The binder covered a largely nonpolar, mostly helical surface of thioredoxin from Aeropyrum, bordered by charged side chains. The starting design was a 63-residue minibinder with four helices. All structures and outcomes here were computed, so better and worse refer to predictions and not to measured affinities.

Target sequence: MWCSDRMGETVSGSLYQVARTLKDELLKIGDIISRRSSQILVDIDNENLPKVLSQHRVAVILFTAEWCGRCILMQDILTRIASRLFRDDIVFGRVDVDRAFSLAERYGVQHIPTTLIIVEGRVVDALVGSVSEEKLLERINRELTDIEKGGKRIAEKSK

Starting binder: NPMSDEEIFEAFRNNPEEGLEQGDRELAERFLRLLKRLGERHPDFRRLYRTFRPQFDQRFPGQ

Structure prediction before any mutation:
Amino acid sequence: MWCSDRMGETVSGSLYQVARTLKDELLKIGDIISRRSSQILVDIDNENLPKVLSQHRVAVILFTAEWCGRCILMQDILTRIASRLFRDDIVFGRVDVDRAFSLAERYGVQHIPTTLIIVEGRVVDALVGSVSEEKLLERINRELTDIEKGGKRIAEKSK
Amino acid sequence: NPMSDEEIFEAFRNNPEEGLEQGDRELAERFLRLLKRLGERHPDFRRLYRTFRPQFDQRFPGQ
């Protein structure tokens, strides 16, 4: 089709044809993003959450669902951040709220996408809805900085 | 209360006929700009932009 060897046939004549093709392509791209995310993000459920939290000081967890179109773009953002932060003390994961509904309830997640930052097993930040890559990275780096300054808080309080 | 980029993406993913049928050139332009921006890092979005840019221009001719 995009080959353009026939002018009349390369230009779809109906709005319905354009819309249907566009929908099909967007669904295919969503699948590609989801598969790439599965190669980098840890799929988190009720069974593996305790292990994930015990093995990593920081967990950045995206709550998502397959029906959530908005979540596709947040998965891409989180996957890009995960690809840039080569740290053993951080895990980047996702929770499918349809498969692990009790986790969404436990963490009070009422809207998706929602990204939780968990430090040493405690939720320290919750970003509800879509956020830019820059904002998410800034929030993650803030928590990493606070962890590094934890010992300094003890010295500060001893005045 | 303008739609976010993510809401525009979802709207066109779920019901592209509504976006195109309403004849909203501004919404269609925002969607195309989103595809172009995503295409800077994703070859599949880049291909999608190149495929649909001419078709949107034909649907929404003029300036």
């Amino acid at each position: 089709m995009w080959c353009s060897d026939r002018m009349g046939e390369t230009v779809s004549g109906s709005l319905y044809q354009v819309a249907r093709t566009l929908k099909d392509e967007l669904l295919k791209i969503g699948d590609i993003i989801s598969r790439r995310s599965s190669q980098i993000l840890v799929d988190i459920d009720n069974e593996n959450l305790p292990k994930v939290l015990s093995q990593h000081r920081v967990a950045v967890i995206l709550f998502t669902a397959e029906w959530c179109g908005r979540c596709i773009l947040m998965q891409d953002i989180l996957t890009r951040i995960a690809s840039r932060l080569f740290r053993d003390d951080i895990v980047f994961g996702r929770v499918d709220v349809d498969r692990a509904f009790s986790l969404a309830e436990r963490y009070g997640v009422q809207h998706i996408p929602t990204t939780l930052i968990i430090v040493e097993g405690r939720v320290v930040d919750a970003l509800v809805g879509s956020v830019s890559e820059e904002k998410l990275l800034e929030r993650i780096n803030r928590e990493l900085t606070d962890i590094e300054k934890g010992g300094k808080r003890i010295a500060e309080k001893s005045k | 209360n303008p739609m976010s980029d993510e809401e525009i993406f979802e709207a066109f993913r779920n019901n592209p006929e509504e976006g195109l049928e309403q004849g909203d050139r501004e919404l269609a332009e925002r969607f195309l700009r989103l595809l172009k921006r995503l295409g800077e890092r994703h070859p599949d979005f880049r291909r999608l932009y190149r495929t649909f840019r001419p078709q949107f221009d034909q649907r929404f001719p003029g300036q």

Binder helix 1 lay across target L26, G69, R70, I72 and L73, and helix 2 met target L15, V18 and A19. Helix 3 reached target L73 and R80, while helix 4 ran along target L22, I29 and I33. Every swap was made in the binder and judged against the running best.

## Step 1: E17D and R41Q

Binder E17 rested against target A19, while R41 formed a salt bridge with target E133 and lay near the like-charged R80. Together the swaps were predicted to weaken binding sharply and were dropped. The variant could not be placed reliably. Shortening the acid or removing the positive charge could each have been responsible.

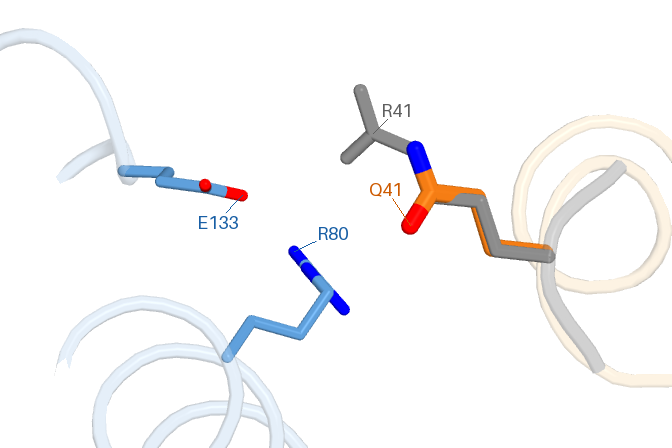
R41Q overlaid on the earlier pose near target R80 and E133, with the old side chain gray, the new one orange and target residues blue, as in all close-ups. Only one of the repeated predictions is pictured each time, with dashes for its possible hydrogen bonds; the discussion ignores those that don't recur across predictions.

## Step 2: F9Y and R13F

In helix 1, F9 touched target L26, I72 and L73, and R13 touched target L26, L27 and I72. Predicted affinity increased, making this the running best. Both new rings met target L26 and G69 instead of L26 and I72, with Y9 keeping L73. F13 kept target L27 and made a backbone hydrogen bond to K23. A ring probably suited this leucine-rich patch better than a charged arginine, although neither swap was tested alone.

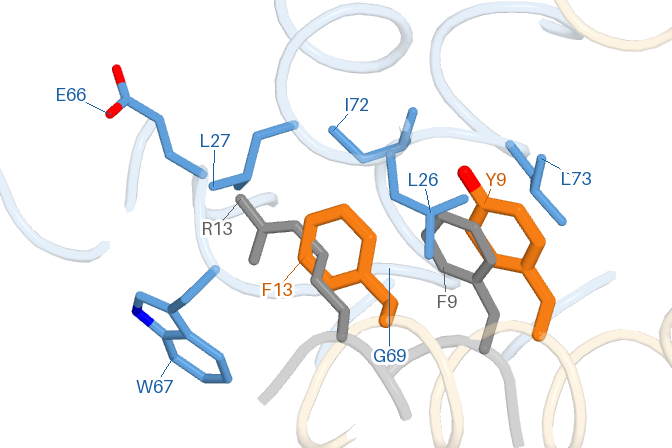
R13F and F9Y among target L26, L27, G69, I72 and L73.

## Step 3: F45Y

F45, in helix 4, sat against target I29 and I33. The tyrosine variant was a better predicted binder and was carried forward. Y45 kept the same partners, and binder F13 gained target I72. No hydrogen bond to the target appeared for the added hydroxyl, so the local contacts did not explain the gain.

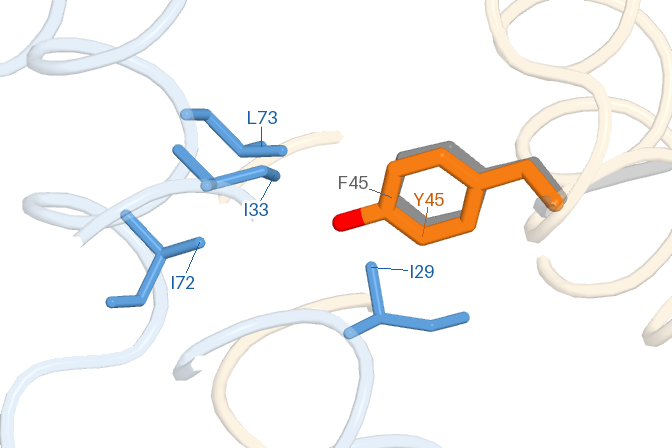
F45Y beside target I29 and I33.

## Step 4: L20R

L20, in helix 2, covered target L15, V18 and A19. Arginine here was expected to hurt badly and was rejected. No dependable binding arrangement emerged, probably because a long, charged side chain is costly to bury against a wholly nonpolar patch.

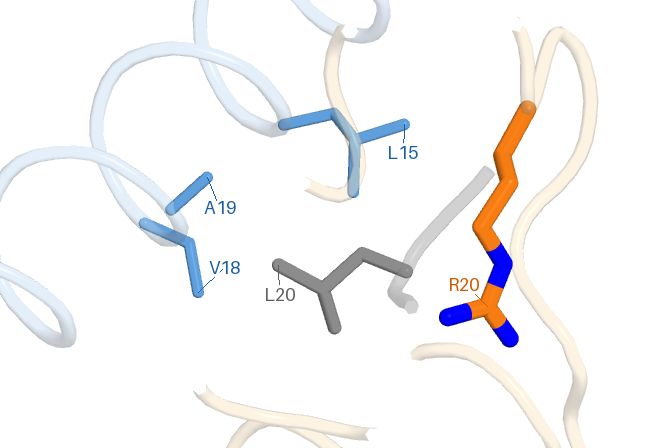
L20R overlaid on the earlier pose at target L15, V18 and A19.

## Step 5: F52V

The ring of F52, in helix 4, touched target V18, T21 and L22. Predicted affinity was essentially unchanged, and the running best stood. V52 reached only target L22, but binder F56 picked up V18, perhaps compensating for the smaller side chain.

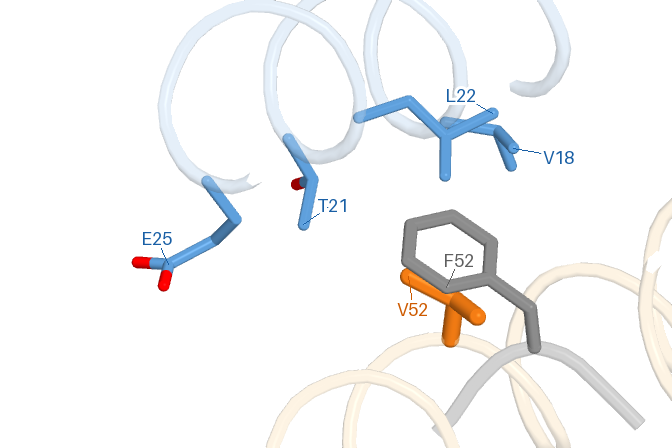
F52V near target V18, T21 and L22.

## Step 6: F13L

F13 now contacted target L26, L27, W67, G69 and I72. Leucine made little difference to predicted binding and was not adopted. It retained target L26, L27 and G69, while binder Y9 took over I72. Nonpolar bulk therefore seemed to matter more here than aromaticity.

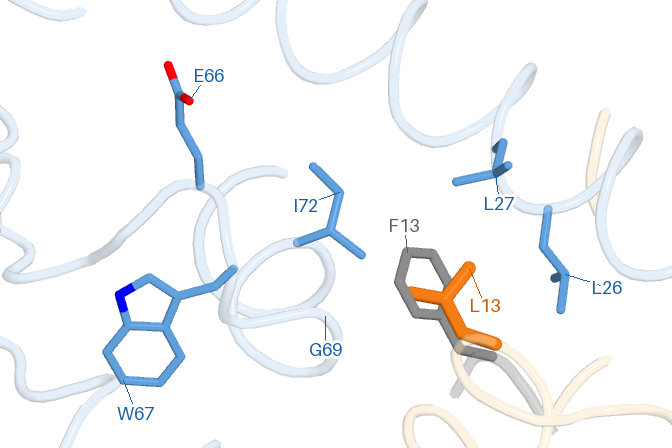
F13L among target L26, L27, W67, G69 and I72.

## Step 7: E10L and F52V

Binder E10 formed a salt bridge with target R70, and F52 touched target V18, T21 and L22. This pair gave a far poorer predicted binder and was discarded. Its position on the target was uncertain. Since F52V alone had been neutral, the likelier cause was E10L, which took a polar partner away from target R70, though a combined effect remained possible.

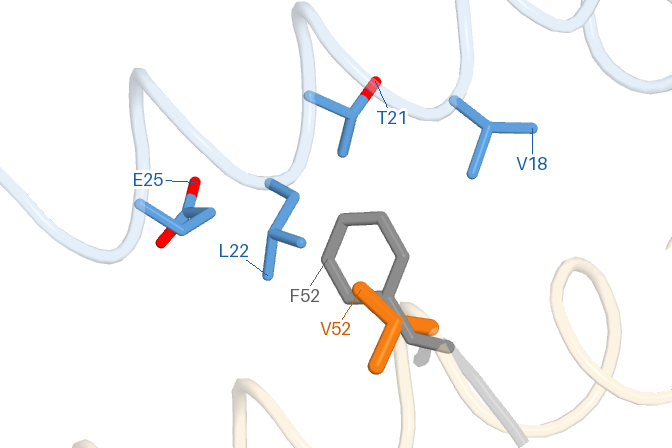
F52V beside target V18, T21 and L22.

## Step 8: D44E

D44, in helix 4, touched only target I29. Lengthening it was predicted to strengthen binding, and E44 joined the running best. It kept target I29, added I32 and formed a salt bridge with R36, while binder H42 gained target I33. The extra methylene probably let the acid reach the arginine while covering more nonpolar surface.

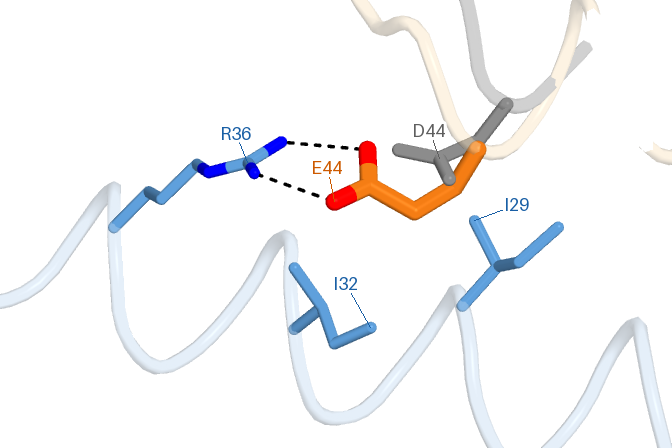
D44E with target I29, I32 and R36.

## Step 9: Y45F and Q55Y

In helix 4, Y45 lay against target I29 and I33, and Q55 against target V18. The pair left predicted affinity about level and was not kept. F45 held the same isoleucines, and Y55 extended to target V11. Given step 3, a gain at position 55 may have offset a loss at 45, but Q55Y was not tested alone.

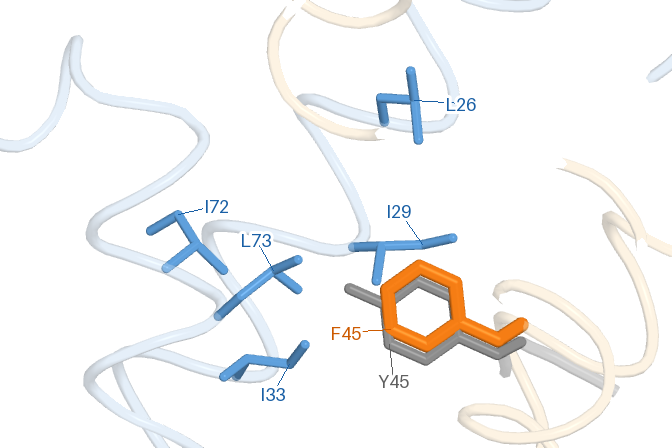
Y45F next to target I29 and I33.

## Step 10: E7W and Y9N

Binder E7 only grazed target R70, whereas Y9 lay against target L26, G69 and L73. Predicted affinity decreased steeply, and both swaps were dropped. The model found no convincing placement. A small polar asparagine may have left the leucines uncovered, but the bulky tryptophan could also have interfered.

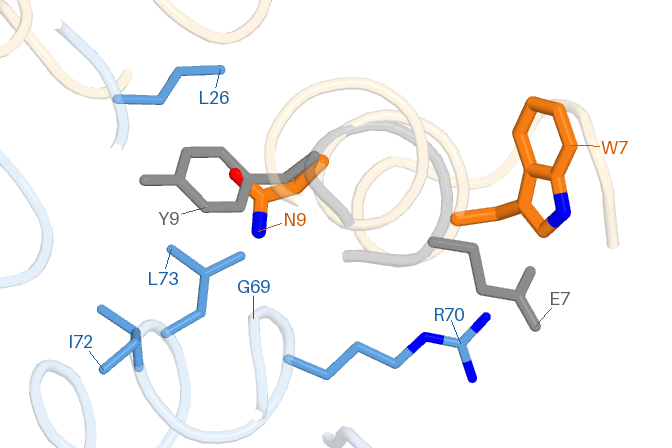
Y9N and E7W near target L26, G69, R70 and L73.

## Step 11: F52M and R59M

F52 touched target V18, T21 and L22, and R59, farther along helix 4, touched target L15. The methionines were expected neither to help nor to hurt, so the running best stayed. M52 kept only target L22, while M59 added V18 to L15. Coverage of this patch appeared to shift between binder residues without improving.

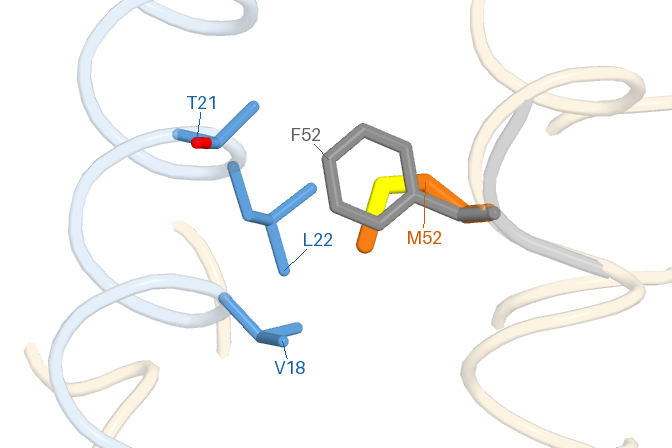
F52M at target V18, T21 and L22.

## Step 12: L20V and R41E

L20 covered target L15, V18 and A19. R41, in helix 3, now formed a salt bridge with target D76 and still lay near R80. The variant was a poorer predicted binder and was set aside. V20 kept the same partners, whereas E41 lost the bridge and made none with target R80. Placing an acid near target D76 was a plausible cause, although the smaller valine may have contributed.

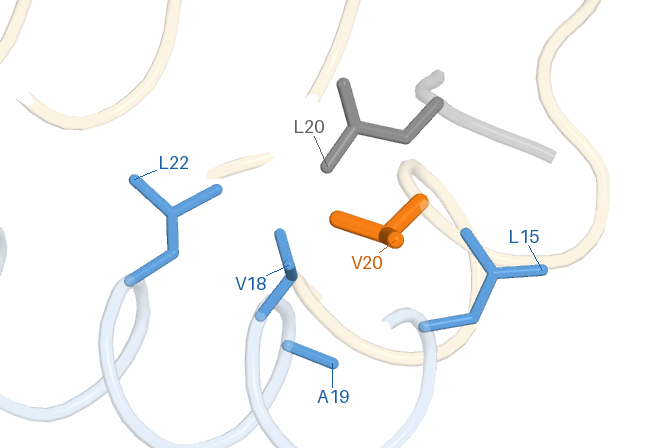
L20V against target L15, V18 and A19.

## Step 13: F12V

F12, in helix 1, made only glancing contact with target L22 and L26. Valine was predicted to weaken binding and was not retained. V12 touched target L22, but the backbone hydrogen bond from binder N14 to target K23 disappeared, as did the contact of binder L20 with target V18. The ring may have helped hold its neighbors in position.

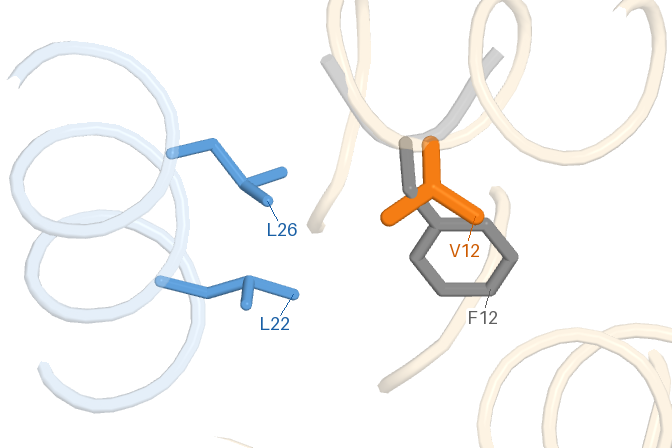
F12V near target L22 and L26.

## Step 14: H42R

H42, in the loop before helix 4, touched target I33 and hydrogen-bonded to R36 and D76. With arginine, predicted affinity decreased, so histidine stayed. R42 formed a salt bridge with target D76 but sat close to the positive R36 and R80. Repulsion and the lost hydrogen bond to target R36 probably outweighed the new ion pair.

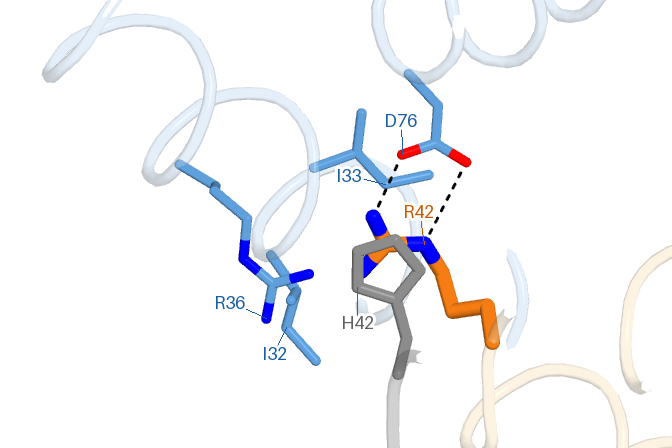
H42R among target I33, R36 and D76.

## Step 15: R59M

R59 rested on target L15. On its own, methionine had no appreciable effect on predicted binding and was not taken up. M59 added target V18, as in step 11, while binder R47 lost its salt bridge with target E25. Position 59 apparently did not need its charge.

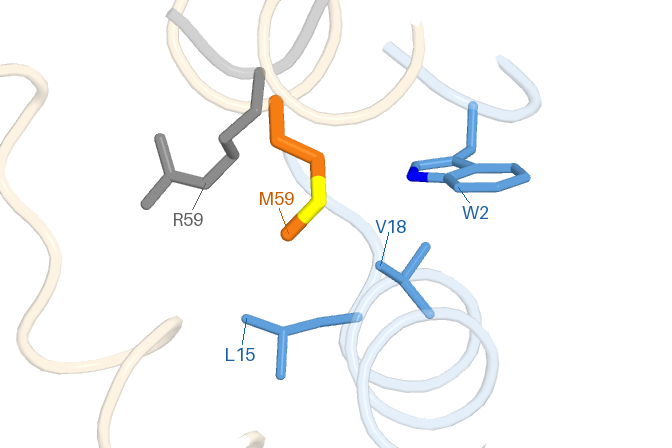
R59M beside target L15 and V18.

## Step 16: E6W

E6, early in helix 1, touched target R70, L73 and S130. Tryptophan was expected to hurt, and the running best was unchanged. W6 kept those partners and added target M74 and I77, so broader contact did not bring a gain. Losing an acid near target R70, or fitting in a large ring, may have cost more than the packing returned.

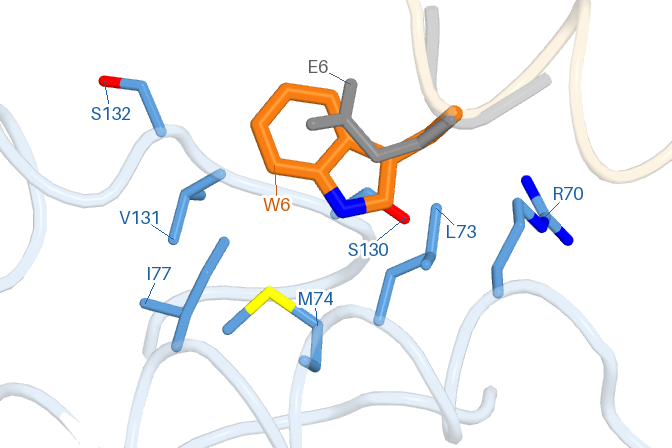
W6 in place of E6 with target R70, L73, M74, I77 and S130.

## Step 17: F52L

F52 again started against target V18, T21 and L22. Leucine gave a poorer predicted binder and was rejected. L52 only brushed target V18 and L22, and binder N14 lost its backbone hydrogen bond to target K23. Because valine and methionine had been tolerated in other variants, ring loss alone could not explain this, and leucine's shape may have fitted less well.

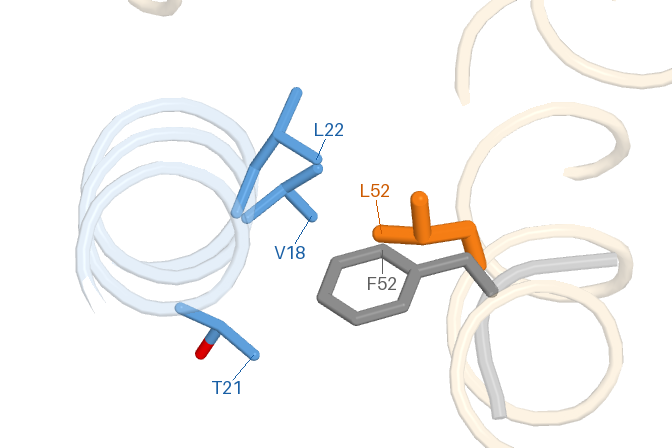
F52L near target V18, T21 and L22.

## Step 18: E7N and A11L

In helix 1, E7 lay at the fringe of target R70, and A11 had no consistent target contact. The pair was expected to help and became the running best. N7 hydrogen-bonded to target R70, while L11 still had no steady partner. Binder E10 lost its salt bridge with target R70 but hydrogen-bonded to the backbone there and at G69. These polar contacts may explain the gain, though an indirect effect of L11 could not be excluded.

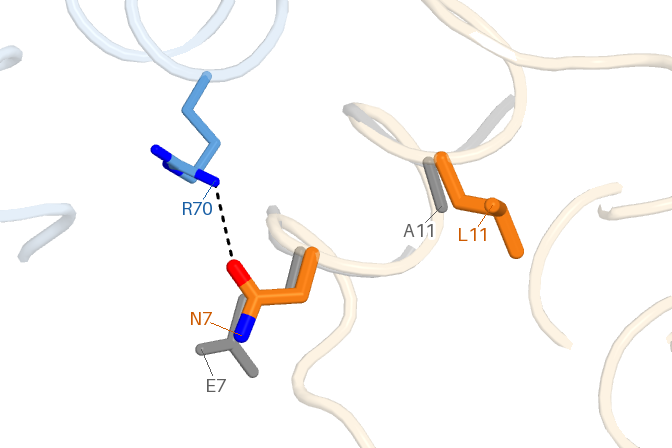
E7N and A11L with target R70.

## The resulting design

The best design overall came from step 18 and carried E7N, F9Y, A11L, R13F, D44E and F45Y. It was a far better predicted binder than the start, with a confidently modelled interface.

Final binder: NPMSDENIYELFFNNPEEGLEQGDRELAERFLRLLKRLGERHPEYRRLYRTFRPQFDQRFPGQ

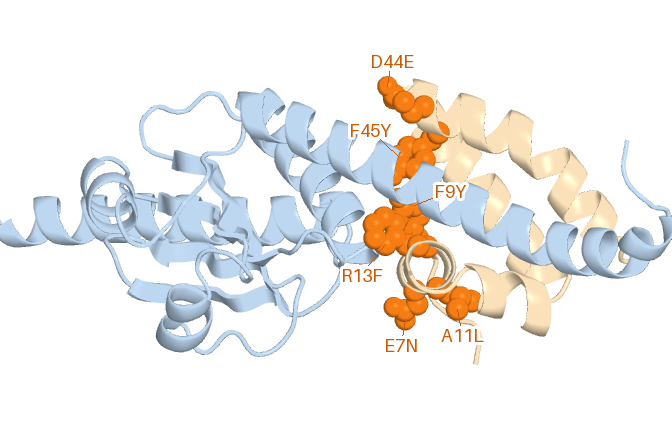
The final complex, with the target pale blue, the binder pale orange and side chains differing from the start as orange spheres.

## What the target wants from a binder

The predictions favored a nonpolar center. On the binder, this meant tyrosine at 9 and phenylalanine or leucine at 13 over target L26, L27, I72 and L73, with F12 alongside. It also meant leucine at 20 against target L15, V18 and A19, and tyrosine at 45 against target I29 and I33. Binder P16 and L48 stayed against target L22 but were never varied. Positions 52 and 59 tolerated some nonpolar replacements without gain.

At the rim, the predictions favored well-placed polar groups: binder N7 and E10 at target R70, E44 reaching target R36, and H42 between target R36 and D76. Binder R41, near target D76, was also worth keeping, although it was only changed in pairs.

The predictions argued against arginine at binder positions 20 and 42, tryptophan at 6, valine at 12 and leucine at 52. With less certainty, they also disfavored leucine at 10 and a small polar residue at 9.